# Mutating an antibody Fv against a Knr4/Smi1-like protein

The target was a Knr4/Smi1-like domain-containing protein from Gammaproteobacteria.

Target sequence: MNSIDLFVKNWGSKSVMVPIKDHDIKELESKLNIFVPDSYKYLISTYGLVHTPNVLTKICDLSSELSEVQDFLSLEDIFSLSKLYEMTGMPKGHILFASDCKGNMFCFKLTDCARQKTDVPVWFFDHDLCTVNKVSQSFIGWLEEFNAL

Starting Fv, numbered sequentially along each chain: VH: DVQLQESGPSLVKPSQTLSLTCSVTGDLVRDHPWSWIRKFPGNRLEYMGYVYSPRLTGYNPSLKSRISITRDTSKNQYYLDLNSVTTEDTATYYCANLKRQYWGQGTLVTVSA VL: DIVLTQSPATLSVTPGNSVSLSCRASQSVKPFLHWYQQKSHESPRLLIKYFVLRVSGIPSRFSGSGSGTDFTLSINSVETEDFGMYFCQQSLKRIYTFGGGTKLEIK

The predicted pose of the binder on its target:
């Protein structure tokens, strides 16, 4: 079982998940002139927009410094919100893909999406602090941190 | 196909505790933060607070100490308790999830002697 | 606490005319400002999210705009079905707040 499958098994909601169709992903890539990482594409095309409600509780119980993830964004929200979040002082050049419960965002850098890659770093935007910090060297590594909780 | 339904008394006497239940079908209470919102006569809305888990709750400061929002994941329900009510707590009470835009139909609670 | 101040409290309009509803925040909340409509005997209905994004199914006569603290909901050519209450709501802080509302009524 790969790390992505394990992440969904460990943390994914028992609600119905609908895989995102490849055509819809290609449409987003065309609109944004990007290539999403193969690792992220695997997650959403296999499991859909995963909701991970219990990560926050576990992080709080362990007093972990890991930023919790709660929702993967819809393709419409990726398109719309990636630009709008620049209004919070977020630096340009990011693609949002997931959120915590407070509206802070996990993102990729546009420069890492300029061509097809298997995996890319994950960054976290805290809108209260107006900070963007790298939280993992790769999307798979980021999911593995939740698997280790 | 997600439905929220408020239930509880329509009349409560001053100084008593107002207790409401929200029953959820089509989704799991454990999977979301859930809120209570009320609408006063005069059409003002007030966000009362939320519950996410037993340790993760938040309440409007105006209701401080009088309010408790809890859940029972085995019954797929969540609850509002509002202590020491006065006639100014007369309102229509909604259970809701604002991120998903799930709303109950609302229940009118009148506080009167 | 983030206070949202809506004005006017009541707005009387003849159907076919255009109106603007104001919401002012006590601090910068952009883009975490949303607009709701509530008709009599109904639950609130989200019209505009993130102050500018019209929700699917909402008529194009509704639009939103604003800067950090000042937000506007515009209704071009008001229809009879548009009468009711309008609220702004902030989601910058987890304890959300609503504005006091604007009642849109027939002139």
């Amino acid at each position: 079982m790969n790390s992505i499958d394990l992440f969904v098994k460990n943390w994914g909601s028992k609600s119905v998940m609908v895989p995102i169709k490849d055509h819809d992903i290609k449409e987003l890539e065309s609109k944004l002139n990007i290539f999403v990482p193969d690792s992220y594409k695997y997650l959403i095309s296999t499991y859909g927009l995963v909701h991970t409600p219990n990560v926050l509780t576990k992080i709080c119980d362990l007093s972990s410094e890991l930023s919790e993830v709660q929702d993967f964004l819809s393709l419409e929200d990726i398109f719309s919100l990636s630009k709008l979040y620049e209004m919070t002082g977020m630096p340009k050049g990011h693609i949002l893909f997931a959120s915590d419960c407070k509206g802070n965002m996990f993102c990729f850098k546009l420069t890492d999406c300029a061509r097809q890659k298997t995996d890319v770093p994950v960054w976290f935007f805290d809108h209260d602090l107006c900070t963007v910090n790298k939280v993992s060297q790769s999307f798979i590594g980021w999911l593995e941190e939740f698997n280790a909780l | 196909d997600v439905q929220l339904q408020e239930s509880g008394p329509s009349l409560v006497k001053p100084s008593q505790t107002l207790s409401l239940t929200c029953s959820v079908t089509g989704d799991l209470v454990r999977d979301h933060p859930w809120s209570w919102i009320r609408k006063f006569p005069g059409n003002r809305l007030e966000y009362m607070g939320y519950v996410y888990s037993p340790r993760l709750t938040g309440y409007n400061p105006s209701l401080k100490s009088r309010i408790s929002i809890t859940r029972d994941t085995s019954k797929n329900q969540y609850y509002l308790d509002l202590n020491s009510v006065t006639t100014e707590d007369t309102a229509t009470y909604y259970c809701a999830n604002l991120k998903r835009q799930y709303w109950g139909q609302g229940t009118l609670v009148t506080v009167s002697a | 606490d983030i206070v949202l101040t809506q004005s006017p409290a009541t707005l009387s309009v003849t159907p076919g005319n255009s109106v603007s509803l104001s919401c002012r925040a006590s601090q910068s909340v952009k883009p975490f400002l949303h607009w709701y409509q509530q008709k009599s005997h109904e639950s609130p209905r989200l019209l505009i999210k993130y102050f500018v994004l019209r929700v699917s199914g909402i008529p194009s006569r509704f639009s939103g705009s604003g800067s950090g603290t000042d937000f506007t909901l515009s209704i071009n050519s008001v229809e009879t079905e548009d009468f009711g209450m309008y609220f702004c709501q902030q989601s910058l802080k987890r304890i959300y707040t609503f504005g006091g509302g604007t009642k849109l009524e027939i002139k």

All structures and binding effects here were inferred by computation, and none was measured.

## CDR-H1 and the loops around it

Step 1 changed VH aspartate 27 to tyrosine and VL phenylalanine 32 to tryptophan. Here's what that did to the starting template: it sharply lowered predicted affinity. Asp27, in CDR-H1, had hydrogen-bonded to target Ser15, while Phe32, in CDR-L1, lay against target Tyr85 and His127. Larger rings may have fitted poorly, but the variant could not be placed reliably, so its contacts were unknown.

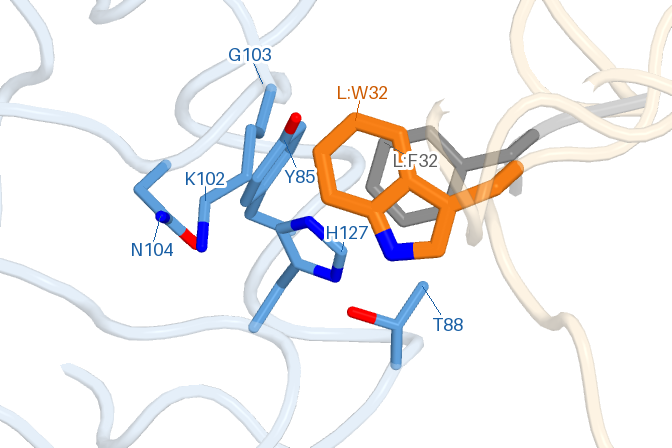
VL phenylalanine 32 to tryptophan, with the old side chain gray, the new one orange and target residues, including Tyr85 and His127, blue. In every panel, a dashed line is a polar contact in that particular model; only those that persist from model to model count as bonds in the text.

Step 2 took VH arginine 30 to glutamate and VL arginine 94 to serine. Had these been adopted, the target would have been held far more weakly, by prediction. Arg30 had only grazed target Lys14, Pro53 and Asn54, and Arg94 target Cys101. No dependable binding mode emerged, and such faint contacts did not explain the drop.

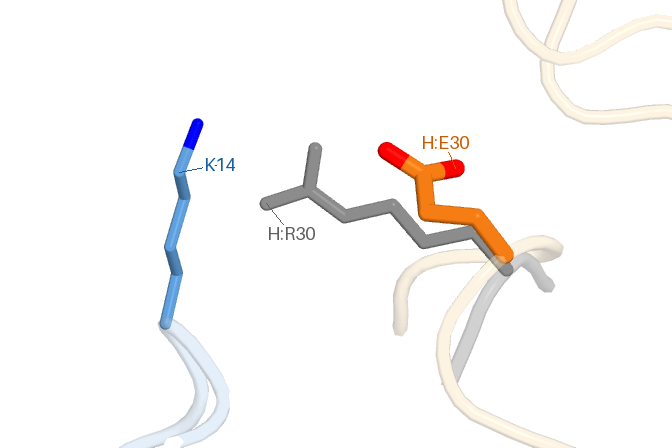
VH arginine 30 to glutamate beside target Lys14.

Step 3 combined VH leucine 28 to glutamate with VH arginine 55 to asparagine. The complex was predicted to be much less tight than the template's, and its geometry was uncertain. Leu28 had made no lasting contact, while Arg55, in CDR-H2, formed a salt bridge with target Asp61. Both mutations made the binder more negative, perhaps a poor match for a site with several aspartates.

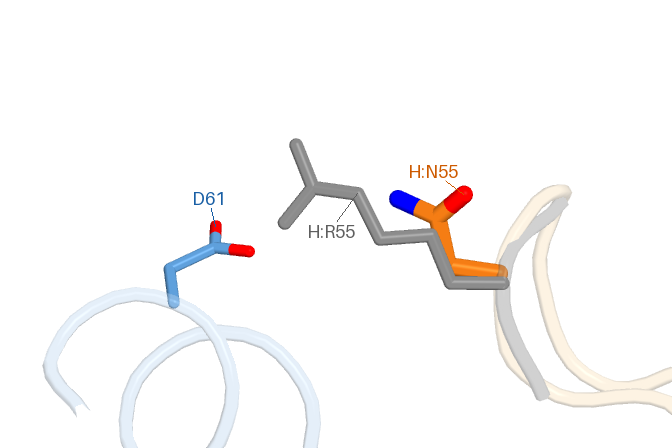
VH arginine 55 to asparagine near target Asp61, overlaid on the template's pose.

Step 4 changed VH leucine 56 to tyrosine and VL phenylalanine 32 to asparagine. Relative to the template, the pair seemed to strongly disfavor binding in the model, leaving no trustworthy placement. VH Leu56 had rested on target Leu56 and Cys60. Tyrosine may have crowded that nonpolar spot, and a small amide was an unlikely substitute for the ring against target Tyr85 and His127.

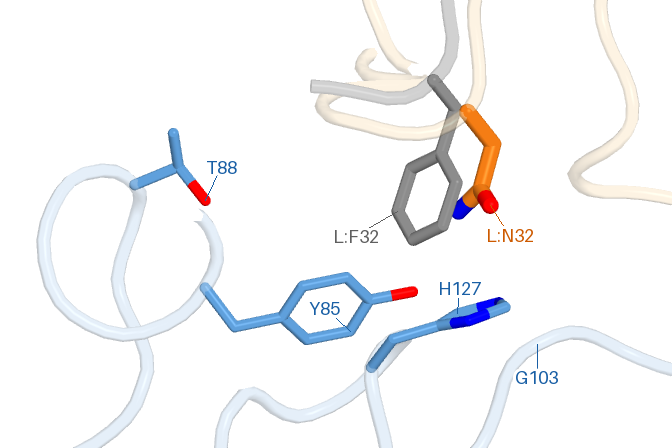
VL phenylalanine 32 to asparagine near target Tyr85, Thr88 and His127.

Step 5 paired VH aspartate 27 to threonine with VL phenylalanine 32 to tryptophan. Here's what they did: predicted affinity fell steeply, with no clear binding mode. As in step 1, both the bond to target Ser15 and the ring packing were at stake, so tryptophan alone could not be blamed.

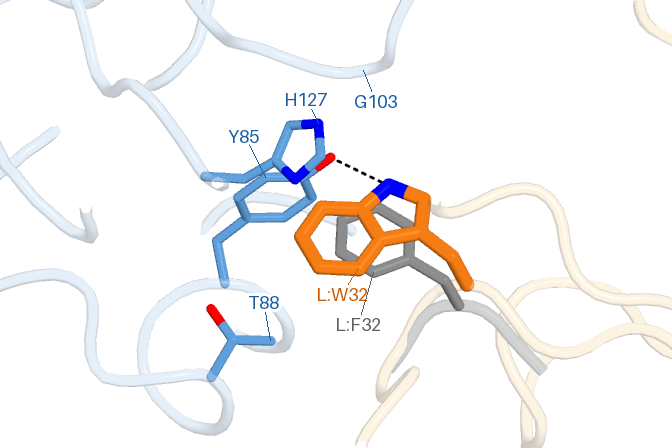
VL phenylalanine 32 to tryptophan among target Tyr85, Thr88, Gly103 and His127.

Step 6 took VH aspartate 31 to serine and VH leucine 56 to valine. With these adopted, the target was expected to be held much more weakly. Asp31 had hydrogen-bonded to target Ser13, made a backbone hydrogen bond to target His51 and leaned on target Pro53. The shorter side chains may have fallen short of their partners, though the structure was too uncertain to tell.

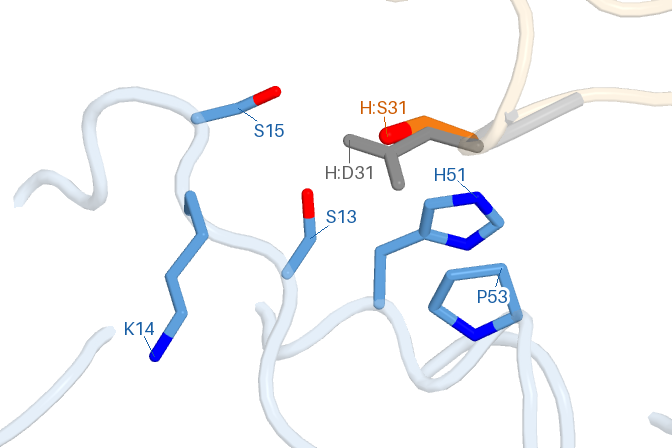
VH aspartate 31 to serine near target Ser13, His51 and Pro53, overlaid on the template's pose.

## The VL contact surface and the VH loops

Step 7 changed VH leucine 56 to phenylalanine and VL lysine 49 to aspartate. This variant was computed to bind far less tightly than the template and had no settled orientation. Lys49, a framework residue, had formed a salt bridge with target Asp77. Reversing its charge plausibly caused repulsion, although the bulkier ring near target Leu56 and Cys60 could also have contributed.

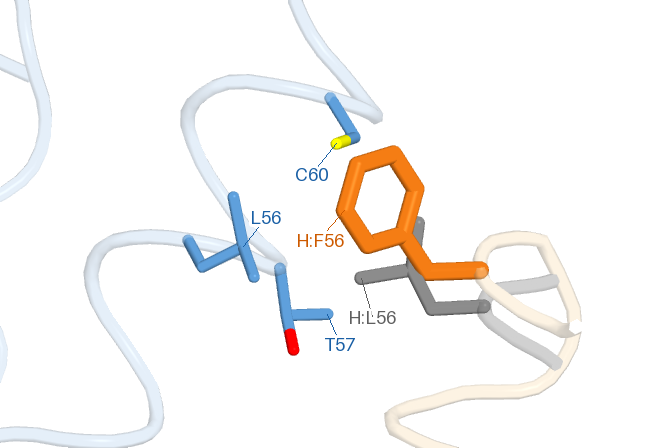
VH leucine 56 to phenylalanine beside target Leu56, Thr57 and Cys60.

Step 8 combined VH aspartate 27 to glycine with VL tyrosine 50 to threonine. Against the template, this appeared to heavily disfavor the modelled complex. Tyr50, in CDR-L2, had covered target Leu81. The new contacts could not be established, but threonine offered less packing surface and glycine had no side chain to offer target Ser15.

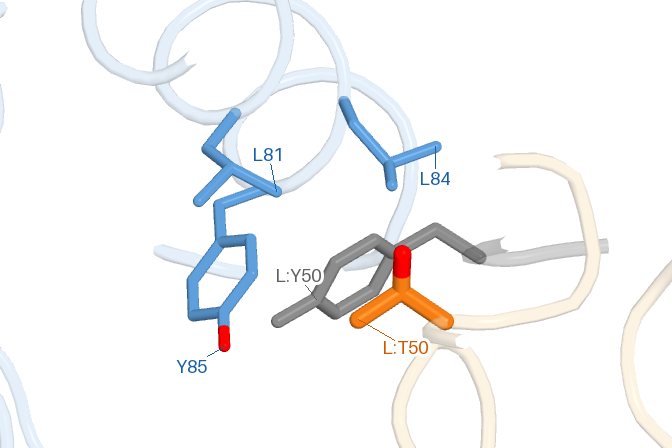
VL tyrosine 50 to threonine near target Leu81, Leu84 and Tyr85.

Step 9 took VH leucine 28 to serine and VL lysine 93 to glycine. Here's the effect they had: much lower predicted affinity and no reliable docking. Leu28 had no regular partner, whereas Lys93, in CDR-L3, had formed a salt bridge with target Asp128. Losing that charge or loosening either loop could have been responsible.

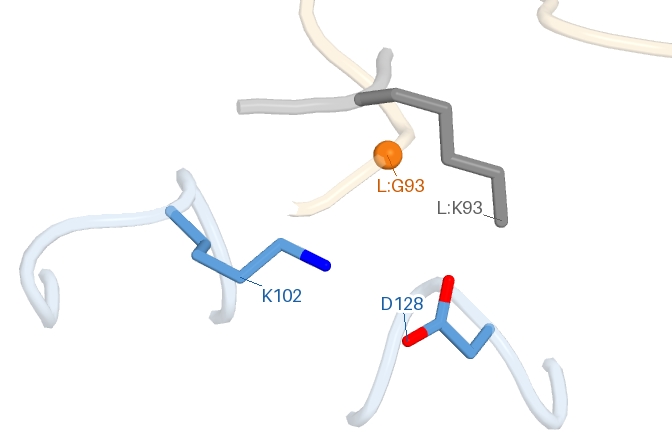
VL lysine 93 to glycine near target Lys102 and Asp128.

Step 10 changed VH aspartate 31 to histidine and VL phenylalanine 51 to isoleucine. Had they been kept, the predicted hold on the target would have been far weaker. Histidine may have upset the hydrogen bonds to target Ser13 and His51, and isoleucine removed a ring that had lain against target Met87. No credible arrangement was found, and the starting design remained the template.

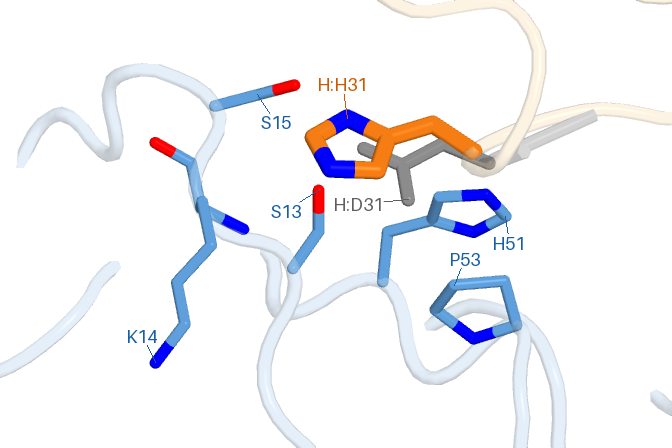
VH aspartate 31 to histidine near target Ser13, His51 and Pro53, overlaid on the template's pose.

## The VH side, around target Lys14 and Pro53

Step 11 paired VH leucine 28 to tyrosine with VH arginine 55 to lysine. The variant was predicted to bind more tightly than the template and replaced it. Tyr28 brushed target Lys14, where leucine had made no stable contact, while the salt bridge to target Asp61 dwindled to a glancing touch from Lys55. These contacts hardly explained the gain, but they suggested that the bridge was dispensable.

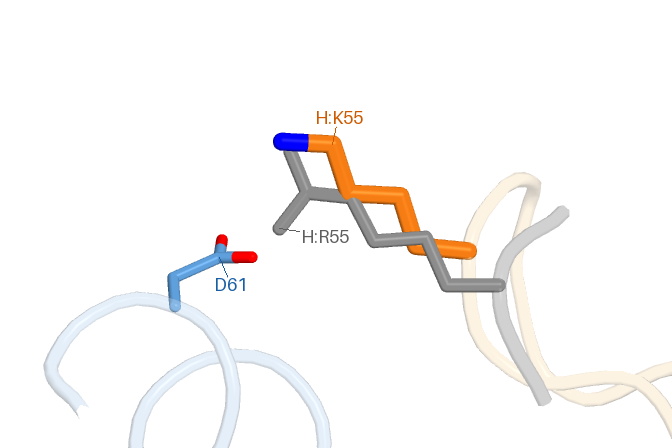
VH arginine 55 to lysine beside target Asp61.

Step 12 changed VH aspartate 31 to glutamate and VH proline 33 to phenylalanine. Relative to the new template, they seemed to strongly favor complex formation in the prediction, and both were carried forward.

In that template, Asp31 had merely rested on target Pro53. Glu31, one methylene longer, lay against target Ser13 and Pro53, hydrogen-bonded to Ser13 and the backbone of target Lys14, and made a backbone hydrogen bond to target His51. Pro33 had skimmed target Gln70, whereas Phe33 settled against target Leu56 and Cys101. Longer polar reach and new hydrophobic packing together probably outweighed a lost contact between VL Arg94 and target Lys102.

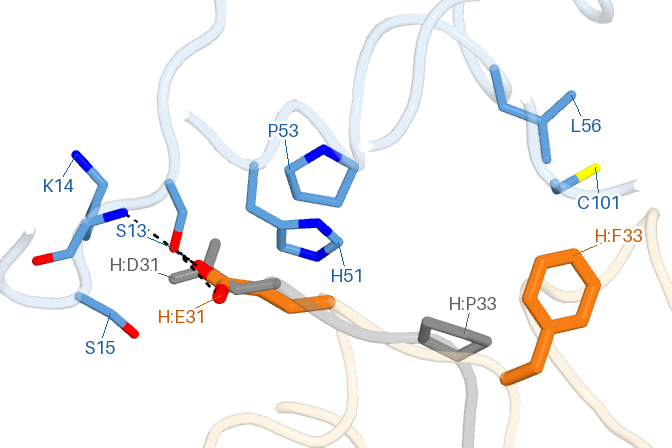
VH aspartate 31 to glutamate and proline 33 to phenylalanine, with target Ser13, Lys14, His51, Pro53, Leu56 and Cys101.

## The target helix around Leu84 and Tyr85

Step 13 took VH arginine 30 to tyrosine and VL phenylalanine 32 to isoleucine. Here's what that did: it greatly reduced computed affinity, so the template stayed. Tyr30 reached target Lys14, where arginine had no consistent contact, and VL Leu92 gained packing against target His127. However, Ile32 only grazed target Tyr85 and Gly103, and VH Glu31 lost its backbone bond to target His51. A branched side chain may have been unable to span Tyr85 and His127 as the flat ring had.

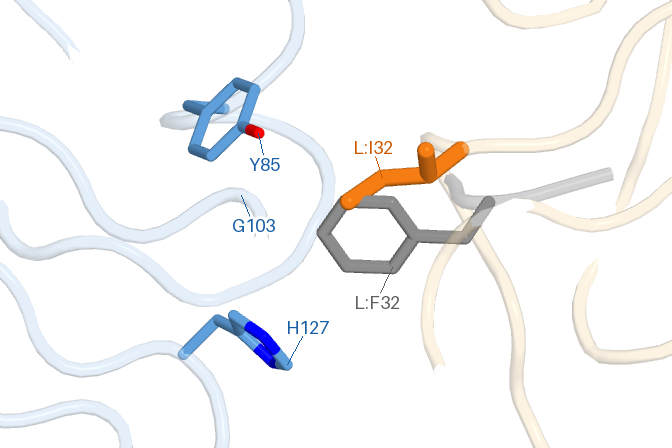
VL phenylalanine 32 to isoleucine near target Tyr85, Gly103 and His127.

Step 14 combined VL tyrosine 50 to proline with VL leucine 92 to histidine. Adopting them was predicted to leave the target far more weakly held, and neither was kept. Tyr50 had covered target Leu81 and Leu84, but Pro50 made no sustained contact. His92, like leucine, just skimmed target His127 and Asp128.

Although VL Phe51 picked up target Tyr85, VL Lys49 lost its bridge to target Asp77, and VH Glu31 and His32 lost packing against target Ser13 and His51, respectively. Proline may have distorted CDR-L2 and shifted the wider interface.

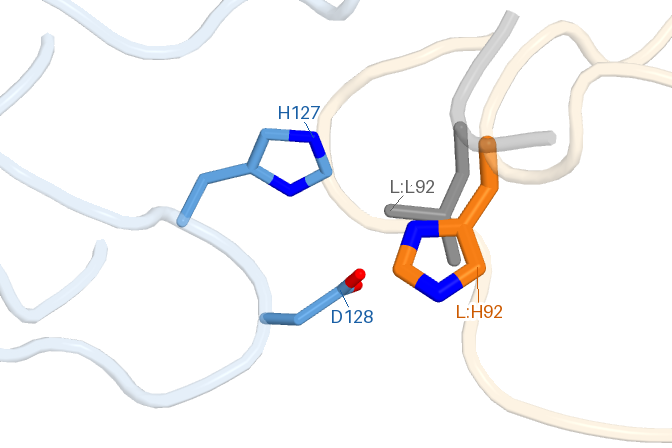
VL leucine 92 to histidine beside target His127 and Asp128.

Step 15 changed VH tyrosine 52 to phenylalanine and VL proline 31 to leucine. The modelled complex was tighter than the template's, so this variant became the template. Lacking the hydroxyl, Phe52 gave up a hydrogen bond to the backbone of target Pro53, but packed against that proline and kept target Leu56. Leu31 retained contact with target Leu84 and Thr88 and added Tyr85, while VL Lys30 gained a hydrogen bond to the backbone of target His127. Better nonpolar fit at either site could have explained the gain.

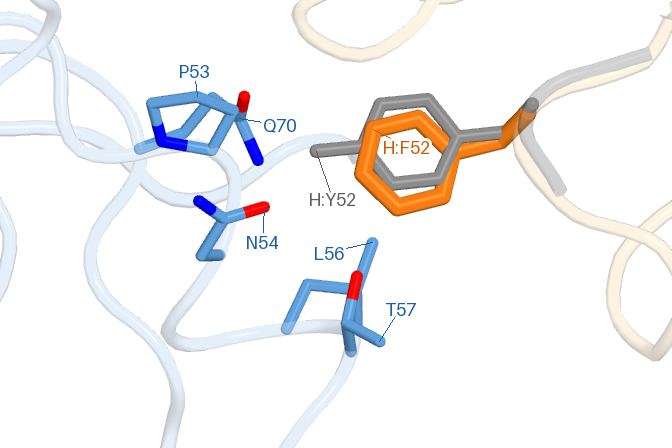
VH tyrosine 52 to phenylalanine near target Pro53, Leu56 and Gln70.

## Target Asp71 and Asp77

Step 16 took VH arginine 100 to tyrosine and VL lysine 49 to arginine. Relative to the template, they seemed to leave predicted binding about unchanged, and were not carried forward. In CDR-H3, Arg100's salt bridge to target Asp71 gave way to faint contacts from Tyr100 with target His51 and Asp71. Arg49 preserved the bridge to target Asp77. Either the Arg100 bridge mattered little, perhaps because VH Lys99 also paired with Asp71, or the mutations offset each other.

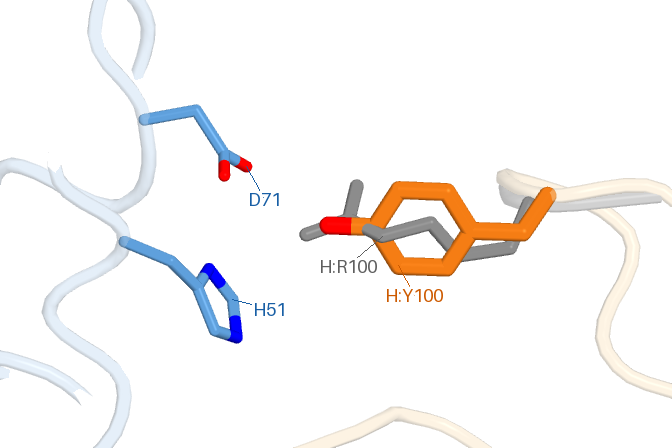
VH arginine 100 to tyrosine near target His51 and Asp71.

## The whole interface

The best design came from step 15 and was predicted to bind far better than the start. It carried VH Tyr28, Glu31, Phe33, Phe52 and Lys55, plus VL Leu31.

Final Fv: VH: DVQLQESGPSLVKPSQTLSLTCSVTGDYVREHFWSWIRKFPGNRLEYMGYVFSPKLTGYNPSLKSRISITRDTSKNQYYLDLNSVTTEDTATYYCANLKRQYWGQGTLVTVSA VL: DIVLTQSPATLSVTPGNSVSLSCRASQSVKLFLHWYQQKSHESPRLLIKYFVLRVSGIPSRFSGSGSGTDFTLSINSVETEDFGMYFCQQSLKRIYTFGGGTKLEIK

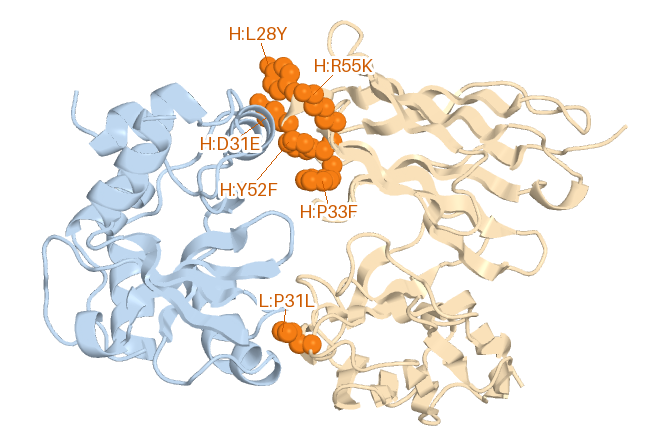
The final complex, with the target pale blue, the binder pale orange and side chains that differ from the start as orange spheres.

Because mutations came in pairs, preferences at single positions remained inferences. On VH, the predictions favored glutamate at 31 for hydrogen bonding around target Ser13 and His51, and nonpolar side chains (Phe33, Phe52 and Leu56) around target Leu56. Tyr28, against target Lys14, was favored together with Lys55.

On VL, they favored a hydrophobic surface of Leu31, Phe32, Tyr50, Phe51, Val52 and Leu53 over the target helix from Ser80 to Thr88. Positive charges completed the interface, with VL Lys49 facing target Asp77 and VH Lys99 and Arg100 facing target Asp71, though Arg100 appeared replaceable.

The predictions disfavored pairs that added net negative charge, removed the acid at VH 27 or 31, or replaced VH Leu56 or the rings at VL 32, 50 and 51.